Fitting an antibody to the tail of a DUF1127 protein

The target was a small DUF1127 domain-containing protein from Rhodobacterales, possibly a single domain of it. The binder was an antibody Fv.

Target: MATVSSHVSAPAGIFAKLSAFFHSVSVALVAYMERRTRADQIAALQAKSDEELAKMGVNRDNIPAYVFRDLFYV

Starting Fv: VH: EVKLEESGGGLVQPGGSMKLSCVASGITFSDVLVSWVRQSPEKGLEWVAEIAYEEYGYATHYAASVKGRFTISRDDSKSSVYLQMNNLRPEDTGIYYCTTLTIDGGLKDYWGQGTSLTVSS VL: DIVLTQSPASLAVSLGQRATISCRASESVVKQGLDLLNWFQQRPGQPPKLLIYAASNLASGVPARFSGSGSGTDFSLNIHPMEEDDTAMYFCQQTTKHPKTFGGGTKLEIK

Structure prediction before any mutation:
């Protein structure tokens, strides 16, 4: 993964536009990677038996909510 | 049955300090994030602070109005979260709730009944 | 900070009719494909209670007469049919960015 330095306080114009573009791409990439990870977690839990899920305290119907639970806290 | 109970509120002078406690029962406390939310007639509901659990490195976050003055902490062996509040201001007056949620059996939030804090001369 | 603006501030609705409460965010509340906009009910003398999470999903034990809709920055809570026990304050909340923020609230009462 390429790391773009946020310390580029470029003069107005091309450097400002390039910095904004790289920031936007970085945000989108992180969001994409996090969505792929959620999908993998859902698939892994869906592949488990009902007994294995019960040991974890997870209901098969609630797998998506369980995987995304960190986003729902007040 | 899940229960949250806040305690530690009261009357305090501006510039003073107070420590709130939140004790939980009926949940696997080490696996939940807990937030403090306060409420006043003038400002309504205001998120104050949160502390995550081990999976998230016990990350903490604070509202800008309390950052540097308030410290949230947790003791999983006591199923408790604390809010140390220093340099209190009249604007901190309100009812303080601790809150969390669980997923088993459906997504459901839990709140205590609140503990009252009054910051006044 | 994401500012949530609720409207109306106060609403009176006849029993059996439809109540609609709006919440507008100052910027998108979408994260990882979810609209992280929640709705809470607070009856007099009680703590808040979650009704709707992620824009449109009912929390456990919430009756189907509550529904949420919207995306991005514009959201609505709908109550149909209105019942006497629905007299309460209603708040929206976003959890997309820290600090998490609440709307200013809507007082709903029977007309």
């Amino acid at each position: 993964m390429a790391t773009v330095s946020s310390h580029v306080s470029a003069p107005a114009g091309i450097f400002a536009k390039l910095s904004a573009f790289f920031h936007s791409v970085s945000v989108a990439l992180v969001a994409y990677m996090e969505r792929r990870t959620r999908a993998d977690q859902i698939a892994a839990l869906q592949a488990k038996s009902d007994e294995e899920l019960a040991k974890m305290g997870v209901n098969r119907d609630n797998i998506p909510a369980y995987v995304f639970r960190d986003l729902f806290y007040v | 049955e899940v229960k949250l109970e806040e305690s530690g509120g009261g009357l305090v002078q501006p510039g003073g300090s107070m420590k709130l406690s939140c004790v939980a029962s009926g949940i696997t406390f080490s696996d939940v994030l807990v937030s403090w939310v306060r409420q006043s007639p003038e400002k309504g509901l205001e998120w104050v602070a949160e502390i995550a659990y081990e999976e998230y490195g016990y990350a903490t976050h604070y509202a800008a109005s309390v950052k540097g003055r308030f410290t949230i902490s947790r003791d999983d062996s006591k199923s408790s979260v604390y809010l140390q509040m220093n340099n209190l201001r009249p604007e901190d007056t309100g009812i303080y709730y601790c809150t969390t949620l669980t997923i088993d059996g459906g997504l459901k939030d839990y709140w205590g009944q609140g503990t009252s804090l009054t910051v006044s001369s | 900070d994401i500012v949530l603006t609720q409207s109306p501030a106060s609403l009176a609705v006849s029993l059996g009719q439809r109540a609609t409460i709006s919440c507008r965010a100052s910027e998108s509340v979408v994260k990882q494909g979810l609209d992280l906009l929640n709705w809470f009910q607070q009856r007099p003398g009680q703590p808040p209670k979650l009704l709707i999470y992620a824009a449109s999903n009912l929390a456990s034990g919430v009756p189907a007469r509550f529904s949420g809709s919207g995306s991005g920055t514009d959201f609505s809570l709908n109550i149909h049919p209105m019942e006497e026990d629905d007299t309460a304050m209603y708040f929206c909340q976003q959890t997309t960015k820290h600090p998490k923020t609440f709307g200013g609230g809507t007082k709903l009462e029977i007309k």

The site lay mostly toward the target's C-terminus. It included the helical residues E34, R38, A54, N62, A65, Y66 and F68 through F72, a loop from G57 to N59, and the last residues, Y73 and V74.

Target residues carry no prefix here, while H: and L: mark the antibody's heavy and light chains, each numbered sequentially. Every structure and every change in binding was computed, not measured. Each variant was built on and compared with the incumbent, the best design so far, which at first was the starting Fv.

1. The framework swap L:Y53I was predicted to destabilize the complex. Isoleucine lay against F72 just as tyrosine had, so the contacts did not explain the loss. The tyrosine stayed.

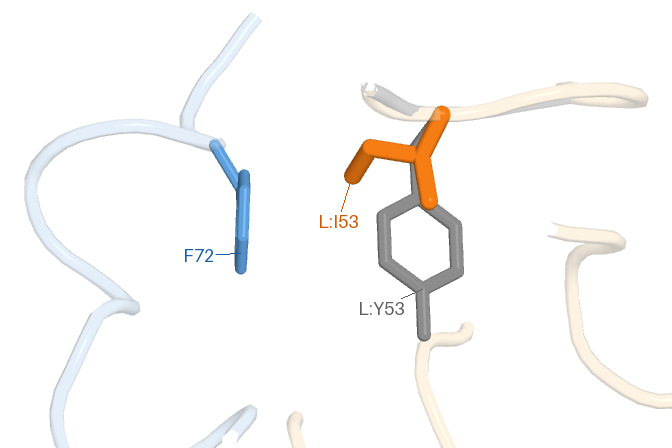
L:Y53I beside F72, with the old side chain in gray, the new one in orange and target residues in blue. In every panel, a dashed line is a polar contact in that particular model; the text counts only contacts that most of the models share.

2. Three CDR-H3 swaps, H:L101T, H:I103T and H:G105S, were together predicted to destabilize the complex. At H:101, threonine kept Y73 but lost F72. At H:103, it kept A65 and Y66 but gave up R69 and a backbone hydrogen bond to N62. The serine, like the glycine, only grazed N62. Shorter, more polar side chains probably covered this surface less well, and the swaps were dropped.

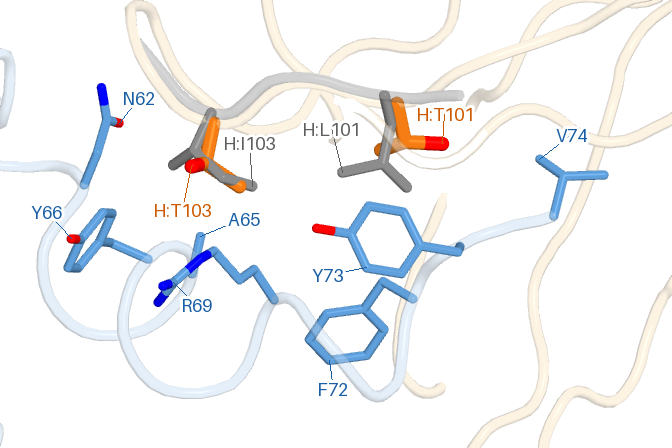
H:L101T and H:I103T amid N62, A65, Y66, R69, F72 and Y73.

3. With H:Y56F, H:G106P, L:L34A and L:Y53R, the prediction was strong destabilization, and the variant could not be placed reliably on the target. In the incumbent, H:Y56 rested on D70, H:G106 brushed N62, L:L34 covered F68 and F72, and L:Y53 also met F72. Trading hydrophobic cover for a charge near F72 may have hurt, as may stiffening CDR-H3 with proline, but no swap could be singled out.

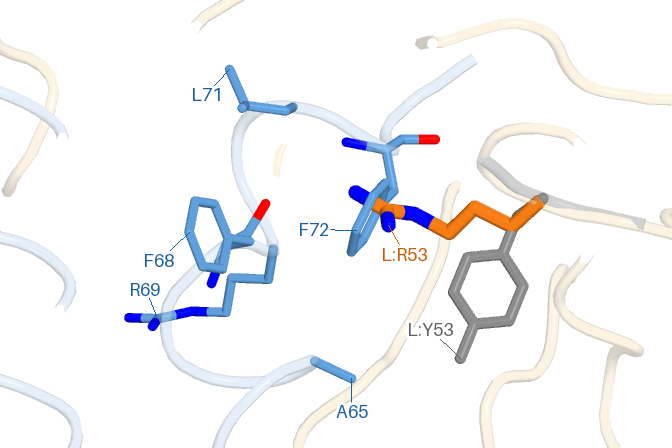
L:Y53R laid onto the earlier pose, near F68, L71 and F72.

4. On its own, L:T95M in CDR-L3 was predicted to destabilize the complex severely, leaving no dependable binding geometry. The threonine had hydrogen-bonded to the backbone of L71. Methionine is longer and lacks a hydroxyl, so it plausibly both removed that bond and crowded the site.

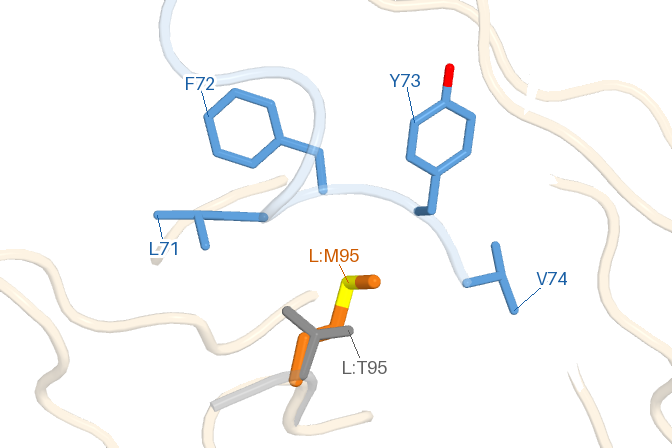
L:T95M laid onto the earlier pose, beside L71 through V74.

5. Combining L:L34I, L:Y53E and L:T95S brought a large predicted destabilization, with the Fv's position again uncertain. The original residues had held F68, F72 and the L71 backbone. Isoleucine remains hydrophobic and serine keeps a hydroxyl, which made a glutamate next to the F72 ring the natural suspect, though it was not tested alone. The starting Fv remained the incumbent.

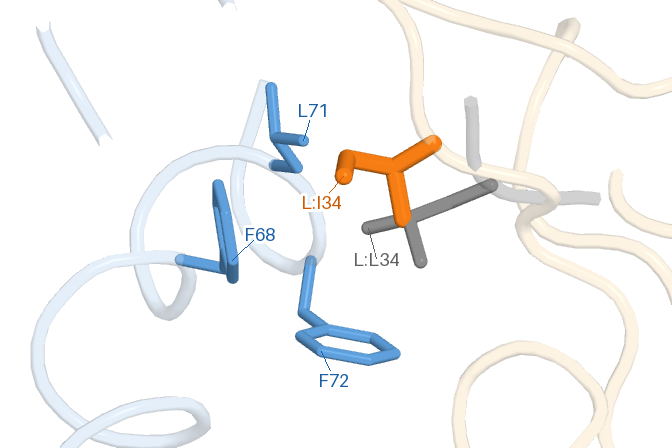
L:L34I with F68, L71 and F72.

6. The set H:L33Q, H:T102I, H:D104G and L:Q32E was predicted to stabilize the complex. In CDR-L1, L:Q32 had hydrogen-bonded to E34 and R38, whereas the glutamate formed a salt bridge with R38 and leaned on L71. H:D104 had only skimmed G57 and N62. With glycine there, the backbones of both H:G104 and H:G105 bonded to N62, perhaps because the loop could bend closer. H:Q33 kept the contact with Y73, and H:102 made no lasting contact either way. The credit could not be divided, and all four swaps entered the new incumbent.

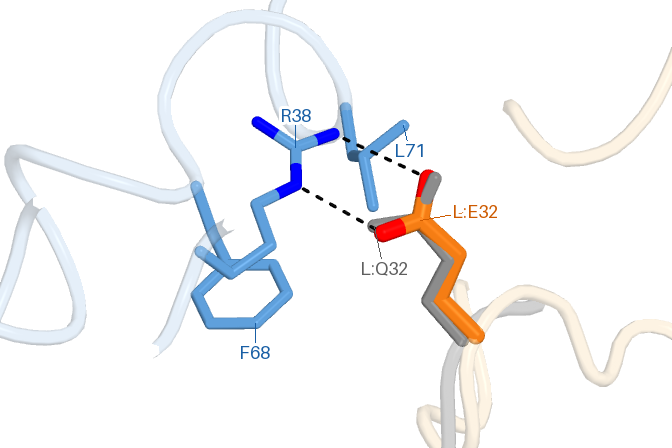
L:Q32E with R38, F68 and L71, the old binder laid onto the new pose.

7. Tried alone, L:L34I left predicted stability essentially unchanged. Isoleucine kept F68 but lost the leucine's contact with F72, while H:I103 picked up A65. Either branched hydrophobic residue seemed to serve, and the incumbent stood.

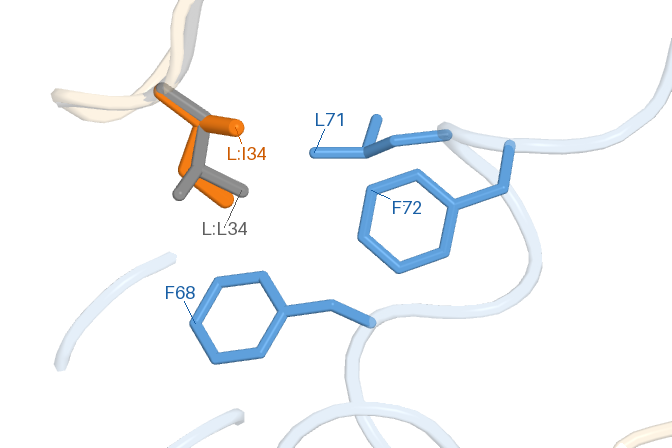
L:L34I near F68, L71 and F72, the old binder laid onto the new pose.

8. L:Y53F was predicted neither to stabilize nor to destabilize the complex. Phenylalanine sat against F72 as tyrosine had, suggesting that the hydroxyl contributed little. The swap was not kept.

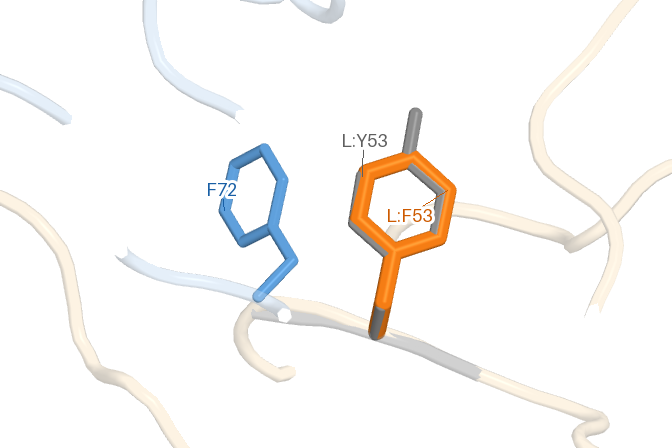
L:Y53F beside F72, the old binder laid onto the new pose.

9. For H:L101R, the predicted effect was destabilizing. Leucine had nestled against F72 and Y73, and arginine replaced that packing with a hydrogen bond to the F72 backbone. H:I103 shifted its contacts, H:G105 lost its bond to N62, and H:W111 lost V74. The new bond apparently could not make up for hydrophobic contact with the aromatic pair, so leucine stayed.

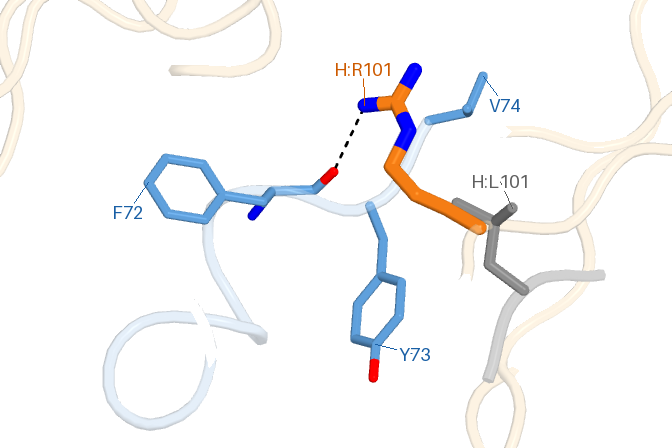
H:L101R with F72, Y73 and V74.

10. L:Y53I, repeated on the current incumbent, was predicted to stabilize the complex. The position still touched F72, but its surroundings changed: H:I103 gained A65 and F72, and H:Y53 gained a hydrogen bond to Y73, while H:L107 left F72 and L:Q93 left V74. Since the same swap had hurt in variant 1, its value evidently depended on the swaps from variant 6, possibly through a different seating of CDR-H3. This became the incumbent.

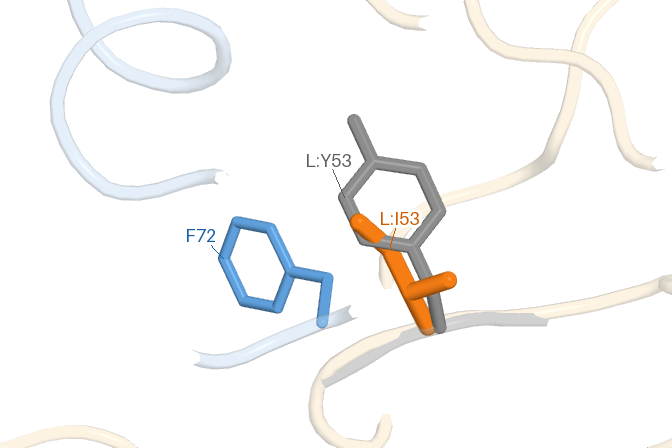
L:Y53I against F72, the old binder laid onto the new pose.

11. Together, H:G105R, H:G106E and L:L34I were predicted to stabilize the complex. H:G105 had bonded through its backbone to G57 and N62. Arginine kept those bonds, added one from its backbone to N59, lay along G57 and reached the backbone of A54. H:E106 only brushed N62, as the glycine had, and L:I34 retained F68 and F72. The arginine, long and rich in hydrogen-bond donors, was the likeliest contributor, though it was not isolated. All three swaps were carried forward.

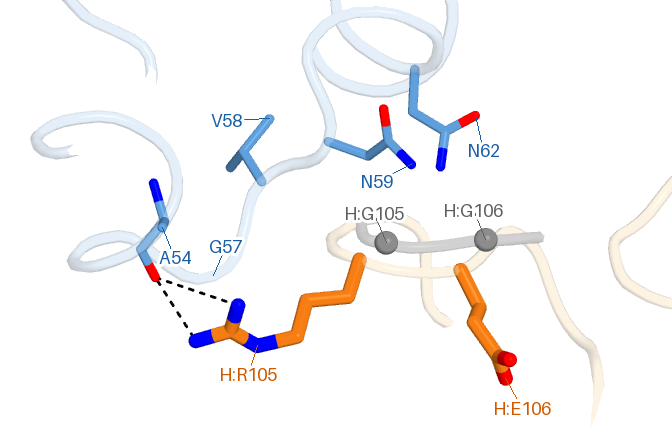
H:G105R and H:G106E beside A54, G57, V58, N59 and N62.

12. H:S35N, H:L101D, L:K31R and L:T95D were jointly predicted to destabilize the complex badly, and no trustworthy arrangement emerged. Previously, H:S35 and L:T95 had bonded to the backbones of V74 and L71, H:L101 had covered F72 and Y73, and L:K31 had touched L71. Aspartates in this largely hydrophobic region were probably costly, but the blame could not be assigned.

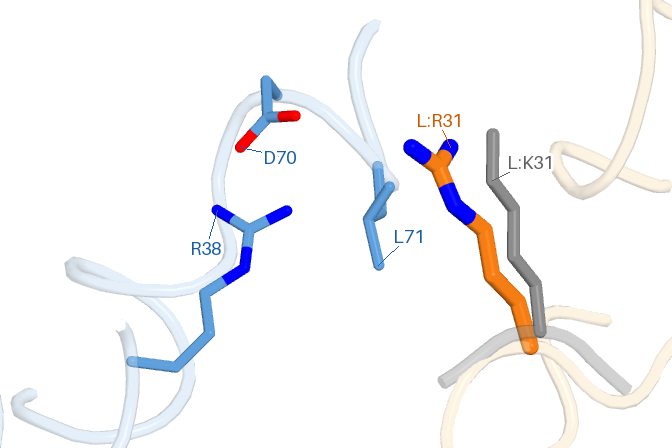
L:K31R laid onto the earlier pose, near R38, D70 and L71.

13. The swaps H:Y56W, H:G104S and L:K100E gave a steep drop in predicted stability and no well-defined complex. H:Y56 had rested on D70, H:G104 had made backbone bonds to N59 and N62, and L:K100 had bonded to the Y73 backbone. Glutamate cannot donate that bond and might repel the nearby C-terminal carboxylate. Added bulk at the other two positions could also have mattered.

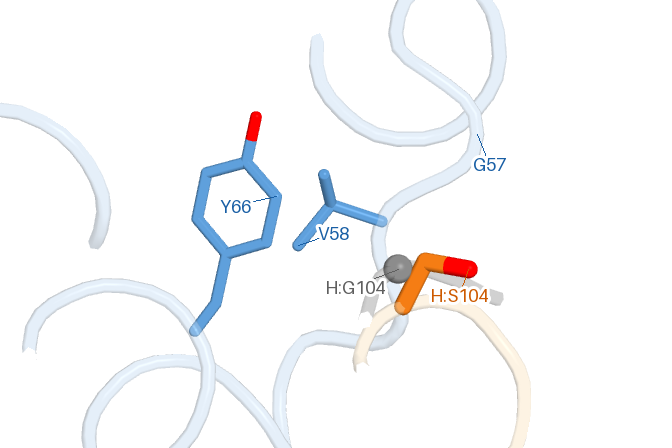
H:G104S with G57, V58 and Y66.

14. Predicted stability held about level with H:Y56N, L:E32D and L:L36V. Asparagine barely reached D70, where tyrosine had packed. The shorter aspartate lost the R38 salt bridge and contact with F68 and L71, while remaining near the like-charged E34. Valine kept L71 and F72. The contacts did not show why these losses cost so little, but they hinted that neither the salt bridge nor the D70 packing was essential. The incumbent was retained.

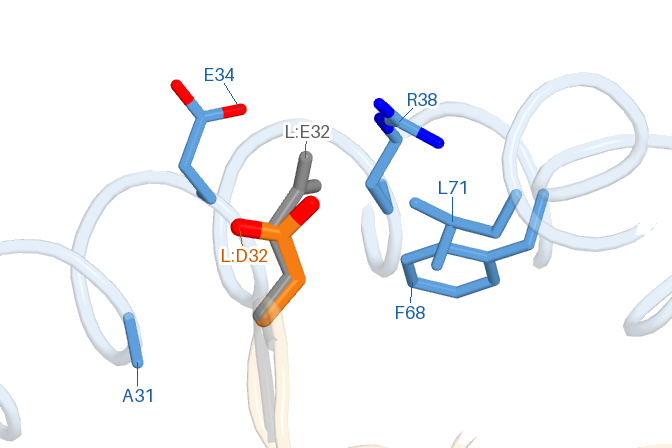
L:E32D with E34, R38, F68 and L71, the old binder laid onto the new pose.

15. By itself, H:S35N in CDR-H1 was predicted to destabilize the complex greatly. Serine had hydrogen-bonded to the V74 backbone, but asparagine pressed against Y73 instead. H:Y53 lost its hold on Y73, and H:T99 lost V74. The pocket seemed too tight for the larger residue, which may also help explain variant 12.

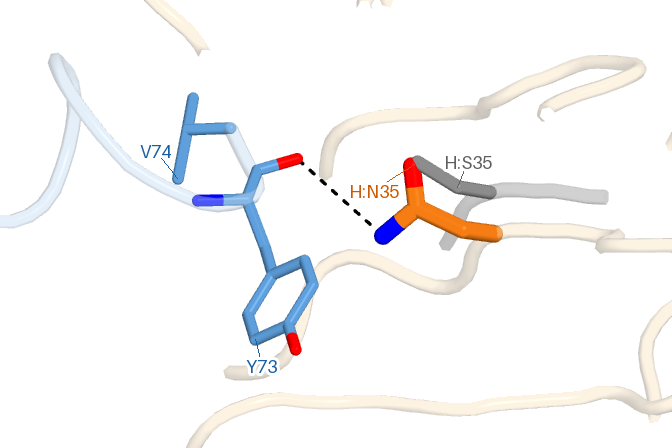
H:S35N beside Y73 and V74.

The best design was variant 11, with a confidently modelled interface and a predicted complex far more stable than the starting one. It carried H:L33Q, H:T102I, H:D104G, H:G105R, H:G106E, L:Q32E, L:L34I and L:Y53I.

Final Fv: VH: EVKLEESGGGLVQPGGSMKLSCVASGITFSDVQVSWVRQSPEKGLEWVAEIAYEEYGYATHYAASVKGRFTISRDDSKSSVYLQMNNLRPEDTGIYYCTTLIIGRELKDYWGQGTSLTVSS VL: DIVLTQSPASLAVSLGQRATISCRASESVVKEGIDLLNWFQQRPGQPPKLLIIAASNLASGVPARFSGSGSGTDFSLNIHPMEEDDTAMYFCQQTTKHPKTFGGGTKLEIK

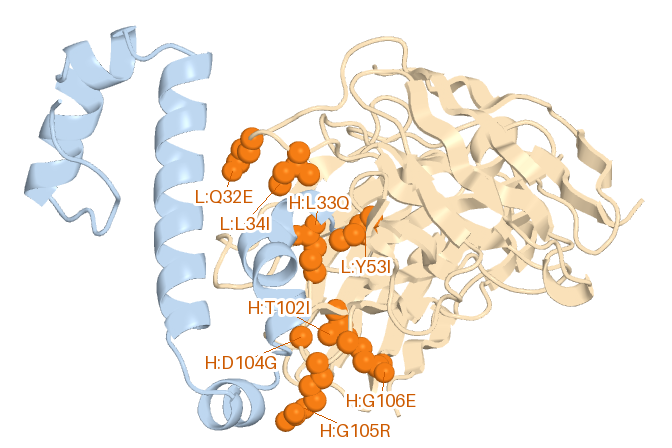
The final complex, with the target in pale blue, the binder in pale orange and side chains that differ from the start as orange spheres.

The predictions favored a hydrophobic cradle for F68, L71, F72 and Y73, built from leucine at H:101 and nonpolar residues at L:34, L:36 and L:53, with H:I103 covering A65, Y66 and R69. The best choice at L:53 depended on the rest of the design. The target's tail was also held through its backbone, by the small hydroxyl residues H:S35 and L:T95 and by L:K100.

Around this core, the favored design paired a glycine at H:104 with an arginine at H:105 to engage the stretch from A54 to N62. H:E55 paired with R69 and L:E32 with R38, although the latter bridge looked dispensable. The predictions argued against enlarging H:35 or L:95, and against putting charged or small polar side chains where leucine and isoleucine covered the aromatic rings.